# Side-chain swaps in a nanobody against SunS

The target was the SPBc2 prophage-derived glycosyltransferase SunS, from Gammaproteobacteria.

Target sequence: MSQAQRATISAIIITKNEEQILPECLASLDWVDEIIVVDSGSTDNTIAIAEAAGAKVHVNAEWPGFGKQKQLAQSYATKDWVLAIDADEVITEELKNSILGVLADPPQNTLFILRRTTWVFGRFLKHSGWYDKIVRLYPRKLTGYNDALVHEKIIEPEGSTKQTLNGDMLHYSYRDLHQYLVKSAFYAKSWADGRQARGKKSSISQGILHALGCFLKMYVLKRGFLDGKQGFLIAVLSAHSTFVKYADLWIRANDSRAAK

Starting nanobody, numbered sequentially along the chain: QVQLVESGGGLVQAGGSLRLSCTASGYFDSLLIMAWYRQAPGKERELVAAIGSRGRTNYADSVKGRFTISRDNTKNTVSLQMDSLKPEDTAVYYCNAIVFDRLTAESNSFWGQGTQVTVSS

Here is the predicted structure of the unmutated complex.
Amino acid sequence: MSQAQRATISAIIITKNEEQILPECLASLDWVDEIIVVDSGSTDNTIAIAEAAGAKVHVNAEWPGFGKQKQLAQSYATKDWVLAIDADEVITEELKNSILGVLADPPQNTLFILRRTTWVFGRFLKHSGWYDKIVRLYPRKLTGYNDALVHEKIIEPEGSTKQTLNGDMLHYSYRDLHQYLVKSAFYAKSWADGRQARGKKSSISQGILHALGCFLKMYVLKRGFLDGKQGFLIAVLSAHSTFVKYADLWIRANDSRAAK
Amino acid sequence: QVQLVESGGGLVQAGGSLRLSCTASGYFDSLLIMAWYRQAPGKERELVAAIGSRGRTNYADSVKGRFTISRDNTKNTVSLQMDSLKPEDTAVYYCNAIVFDRLTAESNSFWGQGTQVTVSS
Repeated sequence: MSQAQRATISAIIITKNEEQILPECLASLDWVDEIIVVDSGSTDNTIAIAEAAGAKVHVNAEWPGFGKQKQLAQSYATKDWVLAIDADEVITEELKNSILGVLADPPQNTLFILRRTTWVFGRFLKHSGWYDKIVRLYPRKLTGYNDALVHEKIIEPEGSTKQTLNGDMLHYSYRDLHQYLVKSAFYAKSWADGRQARGKKSSISQGILHALGCFLKMYVLKRGFLDGKQGFLIAVLSAHSTFVKYADLWIRANDSRAAK
Repeated sequence: QVQLVESGGGLVQAGGSLRLSCTASGYFDSLLIMAWYRQAPGKERELVAAIGSRGRTNYADSVKGRFTISRDNTKNTVSLQMDSLKPEDTAVYYCNAIVFDRLTAESNSFWGQGTQVTVSS
């Protein structure tokens, strides 16, 4: 059974302390021609796991932001196509077959969009704003990531087209409710830090209105009610997080100890 | 809980061969990676060879061409055929398995107790 004549593919992954999920990510990539891992200075078994899986591992502990770290990972890639995948993401068999199908006769100047579904408390969400479409498969020599510190994106060259592949990429974001709340609190604090640094203020009423808006957007507009009990739960938890970030900013302005 | 049982170590002359075997038992959803590590006295544990669930292998440079790792997924067994053994291959060899639990979405690493390989000159 020859697989000759398909375009070759490098998977690129950036890592930091991902020993819990990286093995599943890497197992889902056992069909790619090359795996590049750029590690940001892990202190757990992440590097050893990547090496055992046969990845080419490079360490760059001087964090340059997400965009530039992914650019660095791509710079080590040597194959025709790049599959950009996060350490907590898993390629399903269906998605693998879709990728191999297009690489058998790849269209010119085309970027491929993958659908990503996130595991939340026992269910992969298909609604609630948690079923993303993201460019993750592209010709190595055509394009790459922008310089963004966060929310990095693939640069879309003029004249390029995009196609969405069938099959899902699985995203294992949260292990349990406690981990969700810890991460949520970190993001709310970071949001308030940025607003405070720019002299912004908030009110408790603003927090309530944004939380209600967040819930209605996720549960009604994004049809979270179709994601079962998990859809309701994530909408409530996201609304709570939204309230907390505005409340934090208000507290900082009204309590000199909280301003630190 | 996952248990790993190693066998096949022993004493052998330089240039000889040994075959190590390790069987994983217990409950797990996916047995992702099985590997052999070794630790010589006074040295850190090092990867010797690893094999994924679909057969992708990786070898330490020092053993490429001499050692062959293989896996039987029906018996959850990993084997290491060690040929052209050298005195520097003397070490305790440890079986390692990485399993995935879909309920917790976590990987866990399990280790055998080790088997001694001694290569005399």

Every structure and binding outcome here was computed, and none was measured.

## Candidate 1: R54I/N58L

Predicted binding after R54I/N58L was far worse than that of the starting design. In the binder's CDR2, Arg54 had formed salt bridges with target Asp30 and Glu93, while Asn58 had hydrogen-bonded to the backbone of target Glu51 and touched Gly54. Hydrocarbon side chains can supply neither kind of bond, and the candidate could not be placed reliably on the target. Either swap could have been responsible, and neither was kept.

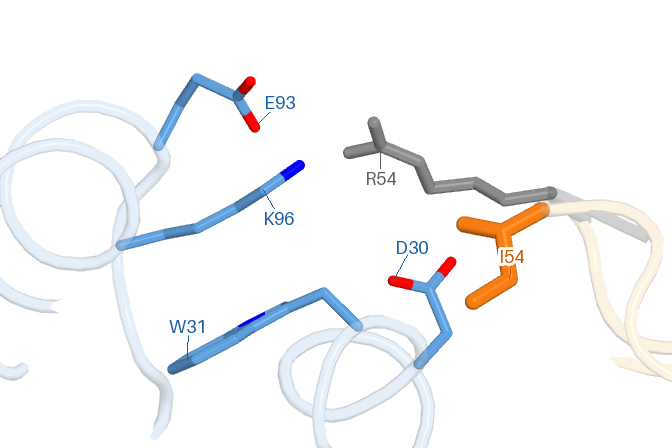
R54I laid onto the earlier design's pose, with the old side chain gray, the new one orange, and target Asp30, Trp31, Glu93 and Lys96 blue. Only one of the repeated predictions is pictured each time, with dashes for its possible hydrogen bonds; the description keeps to bonds found in a majority of the models.

## Candidate 2: I98V/F100R

With I98V/F100R, the binder's modelled hold on the target loosened sharply. In CDR3, Ile98 had rested on target Pro23, and Phe100 against target Ile21, Glu24 and Tyr172. No trustworthy complex emerged after the swaps. Shortening one side chain and trading a ring for a flexible, charged chain plausibly undid this packing, though the effects could not be separated. Both swaps were dropped.

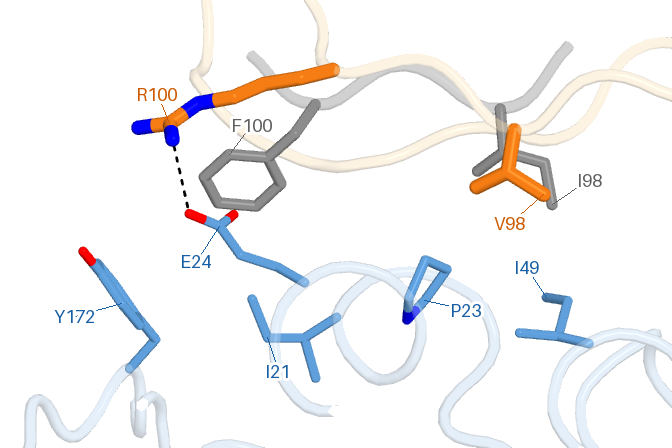
I98V/F100R beside target Ile21, Pro23, Glu24, Ile49 and Tyr172.

## Candidate 3: A105G/E106Y

The A105G/E106Y variant was expected to bind far less tightly than the running best. Further along CDR3, Ala105 had touched target Tyr172, while Glu106 had lain against target Gln20 and formed a salt bridge with Arg175. Glycine removed a methyl group, tyrosine added bulk, and the binder's position became uncertain. This pair alone could not show which change mattered, and the starting design stayed.

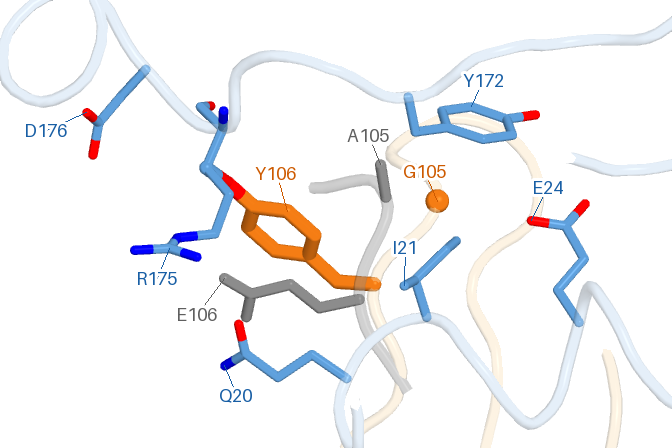
A105G/E106Y among target residues including Gln20, Tyr172 and Arg175.

## Candidate 4: I33V

As for I33V, the binder ended up binding far worse in the prediction. Ile33, in CDR1, had only grazed target Ala53, yet removing one methyl group left no dependable binding geometry. That faint contact did not explain the loss, although Ile33 may have helped support the binder's own loops. The swap was discarded.

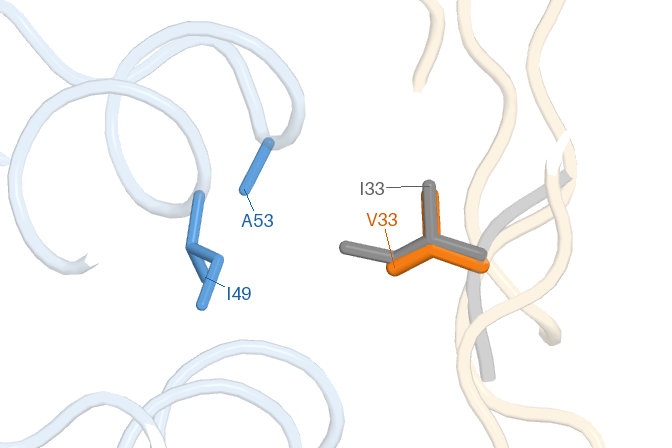
I33V with target Ile49 and Ala53.

## Candidate 5: F100W

Following F100W, predicted binding to the target was enhanced. The new CDR3 tryptophan met the same target residues as phenylalanine had: Ile21, Glu24 and Tyr172. Its larger ring system probably covered this patch more fully while preserving aromatic character, a way of improving a contact without finding new partners. This candidate became the running best.

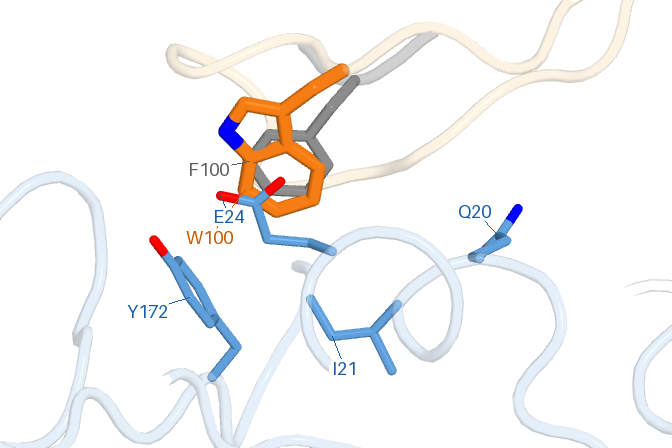
F100W beside target Gln20, Ile21, Glu24 and Tyr172.

## Candidate 6: A50Y

After A50Y, computed binding was much worse than that of the running best. Binder Ala50, in CDR2, had sat against Ala52 on a target helix, whereas the tyrosine variant found no convincing fit. Contact between two alanines implies closely approaching backbones, which probably left no room for a ring. Alanine was retained.

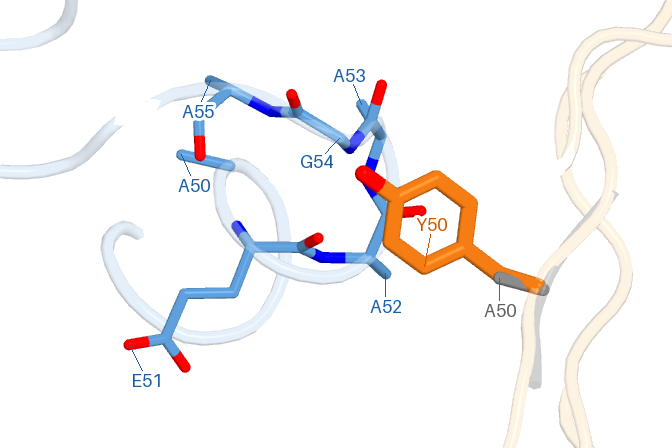
A50Y laid onto the earlier design's pose, beside the target stretch from Ala50 to Ala55.

## Candidate 7: S107E

With S107E, the predicted hold on the target loosened greatly. Ser107, in CDR3, had touched target Pro23 and made two hydrogen bonds to the backbone of target Gln20, one through its own backbone and one through its hydroxyl. Glutamate is longer and, when charged, cannot donate a side-chain hydrogen bond, which may explain why no reliable complex formed. Serine stayed.

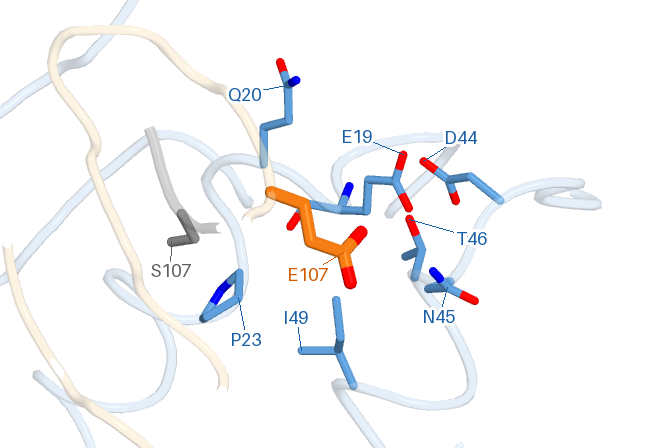
S107E laid onto the earlier design's pose, near target residues including Glu19, Gln20, Pro23 and Asp44.

## Candidate 8: L32R

Taken alone, L32R was expected to leave the binder much less tightly bound than the running best. Leu32, in CDR1, had spanned Pro23, Glu24 and Ala27 on a target helix. Arginine kept the Ala27 contact and formed a salt bridge with Glu24, while binder Ile98 gained a contact with target Ile49. However, Leu32's packing against Pro23 and Glu24 was lost, and an attractive charge pair apparently could not replace it. The swap was not kept.

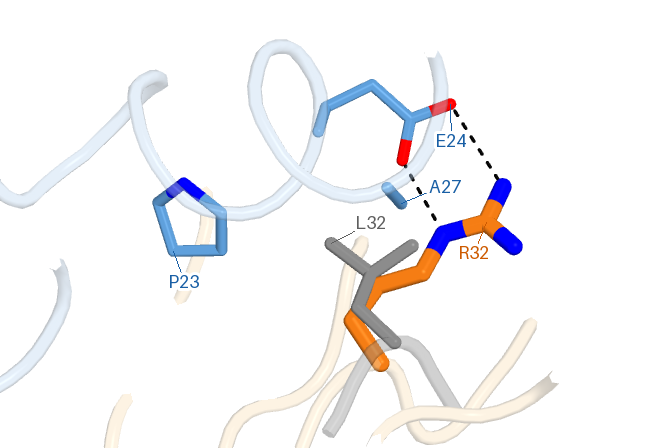
L32R with target Pro23, Glu24 and Ala27.

## Candidate 9: S107Y

As for S107Y, the binder ended up with far poorer modelled binding. Tyrosine retained a hydroxyl but carried it beyond a bulky ring, presumably too far out to reproduce serine's bond to the backbone of target Gln20. The complex was too uncertain to reveal new contacts, and the running best stood.

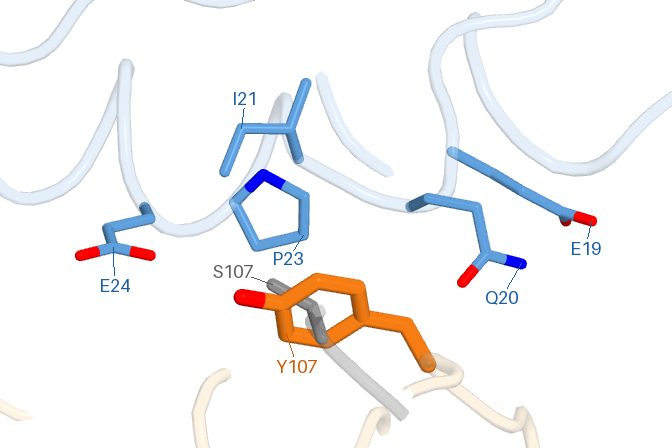
S107Y beside target Glu19, Gln20, Ile21, Pro23 and Glu24.

## Candidate 10: R54L

Following R54L, predicted binding was essentially unaltered. Binder position 54 lost its salt bridges to target Asp30 and Glu93, but also shed a positive charge close to target Lys96. Leucine still leaned on Asp30 and hydrogen-bonded to it through the binder's backbone, while binder Arg56 gained a salt bridge with that aspartate. These changes seemed to balance, and the swap was not adopted here. Arg54 thus looked dispensable, suggesting that candidate 1 had suffered from N58L or from isoleucine's particular shape.

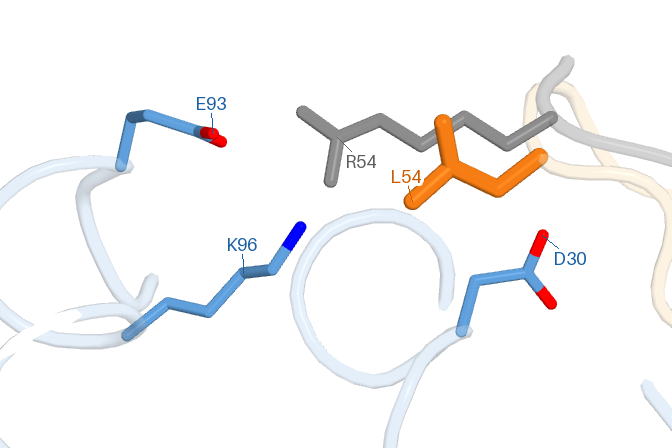
R54L with target Asp30, Glu93 and Lys96.

## Candidate 11: A105G

Modelled binding after A105G was far worse than that of the running best, which stayed in place. There, binder Ala105 had nestled against target Trp119 and Tyr172; with glycine, no credible arrangement emerged. Lost methyl packing, a more flexible CDR3, or both could have been the cause. This swap by itself might therefore have accounted for the loss in candidate 3.

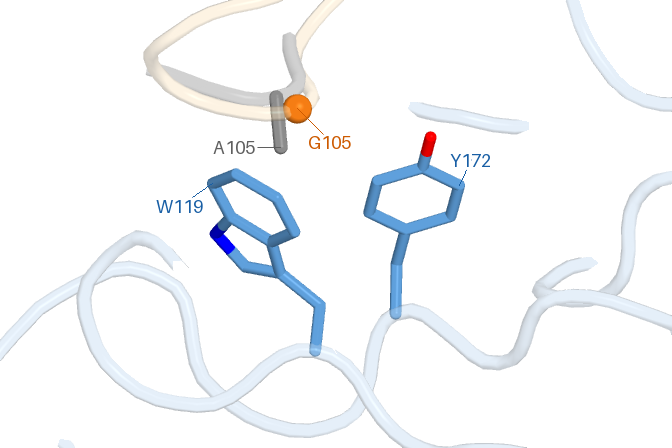
A105G beside target Trp119 and Tyr172.

## Candidate 12: S107T

With S107T, the binder's computed hold loosened markedly. Threonine could in principle have preserved serine's hydrogen bonds to target Gln20, yet the binder no longer settled into a clear position. The extra methyl group may have crowded the site near target Pro23 or turned the hydroxyl away. Three larger replacements had now fared badly, suggesting a tight space, and Ser107 remained.

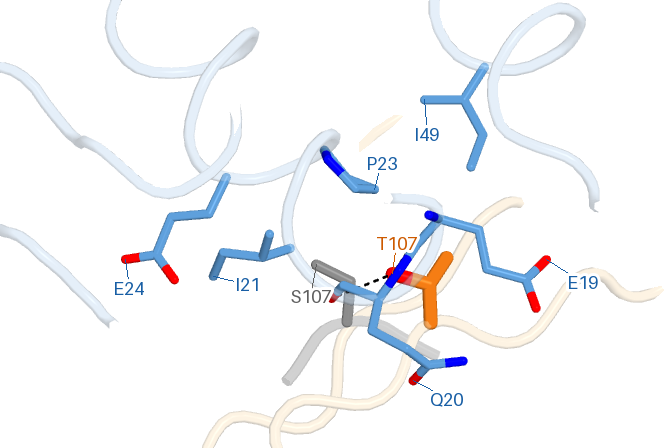
S107T among target residues including Glu19, Gln20, Pro23 and Ile49.

## Candidate 13: E106M

The E106M variant was expected to bind the target more tightly than the running best. Glu106, in CDR3, had lain against target Gln20 and Arg175 and formed a salt bridge with the latter. Methionine gave up the bridge but kept both packing contacts. Burying a carboxylate means stripping away its water, so a flexible, nonpolar chain may have occupied this spot at lower cost. E106M was carried forward alongside F100W.

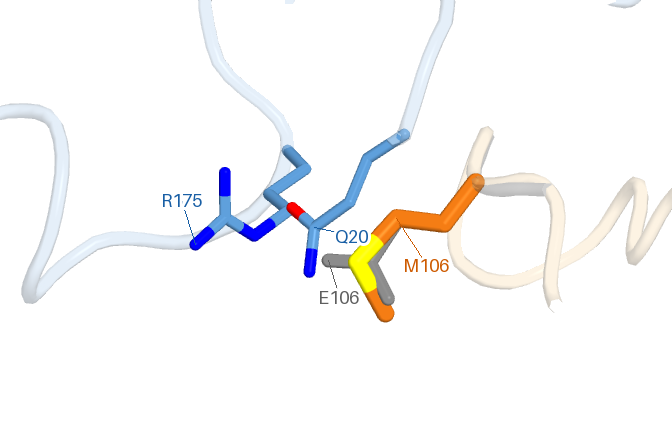
E106M with target Gln20 and Arg175.

## Candidate 14: S53K/R54L

As for S53K/R54L, the binder ended up binding better in the prediction. In CDR2, Ser53 had only brushed target Asp30; now Lys53 and Leu54 both hydrogen-bonded to it through their backbones. Leu54 also rested against it, though Arg54's salt bridges and its charge near target Lys96 were gone. Binder Arg56 gained a hydrogen bond to the backbone of target Ala53.

The pair may have seated the loop better while keeping a positive charge near an acidic surface. R54L alone had been neutral in an earlier design, but S53K was never tried alone, so its share remained uncertain. Both swaps entered the running best.

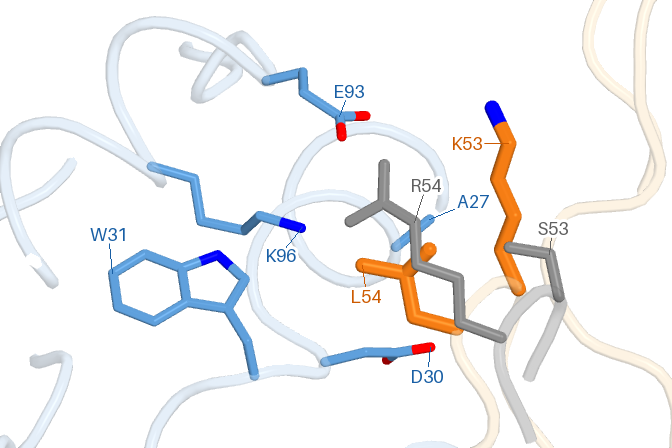
S53K/R54L beside target Ala27, Asp30, Trp31, Glu93 and Lys96.

## Candidate 15: A50L

Following A50L, predicted binding was greatly reduced. Binder Ala50 had still been touching target Ala52, and with leucine the complex could not be modelled with confidence. Aliphatic and aromatic replacements had now behaved alike, pointing to size as the likely obstacle. The swap was dropped.

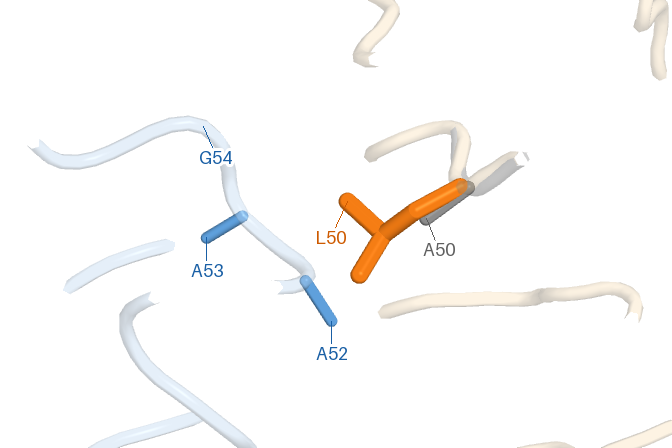
A50L laid onto the earlier design's pose, with target Ala52, Ala53 and Gly54.

## The resulting design

The overall best was candidate 14, carrying S53K/R54L/F100W/E106M. Its interface was modelled with confidence, and it was predicted to bind far better than the starting nanobody.

Final sequence: QVQLVESGGGLVQAGGSLRLSCTASGYFDSLLIMAWYRQAPGKERELVAAIGKLGRTNYADSVKGRFTISRDNTKNTVSLQMDSLKPEDTAVYYCNAIVWDRLTAMSNSFWGQGTQVTVSS

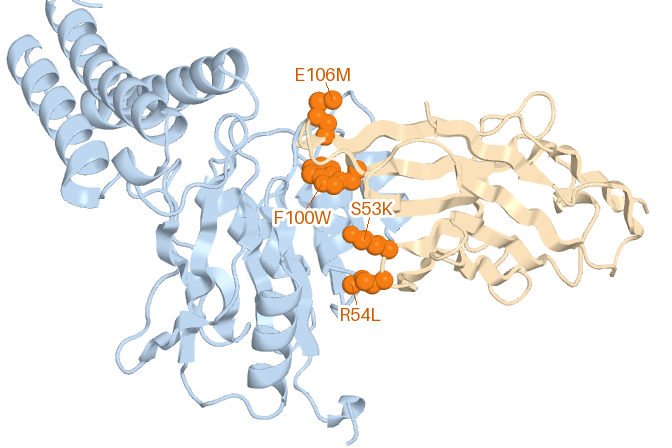
The whole final complex, with the target pale blue, the binder pale orange, and the S53K/R54L/F100W/E106M side chains as orange spheres.

## What this target wants from a binder

Around target residues 20 to 27 and nearby Tyr172 and Arg175, the predictions favored well-fitted, largely nonpolar binder side chains: leucine at 32, a large aromatic at 100, alanine at 105 and methionine at 106, with Ile98 retained against target Pro23. They also favored a small hydrogen-bond donor, Ser107, facing the backbone of target Gln20.

Around target residues 51 to 54, the preferred binder kept a small Ala50 and framework Leu47 against target Ala52, along with Ile33 and the hydrogen-bonding Asn58. Near target Asp30, the predictions favored Lys53 and Leu54 together, with binder Arg56 bonding to the target's backbone.

They argued against extra bulk at binder positions 50 and 107, arginine at 32, and trimming at 33 or 105. Overall, they favored close fit and backbone hydrogen bonds more consistently than salt bridges.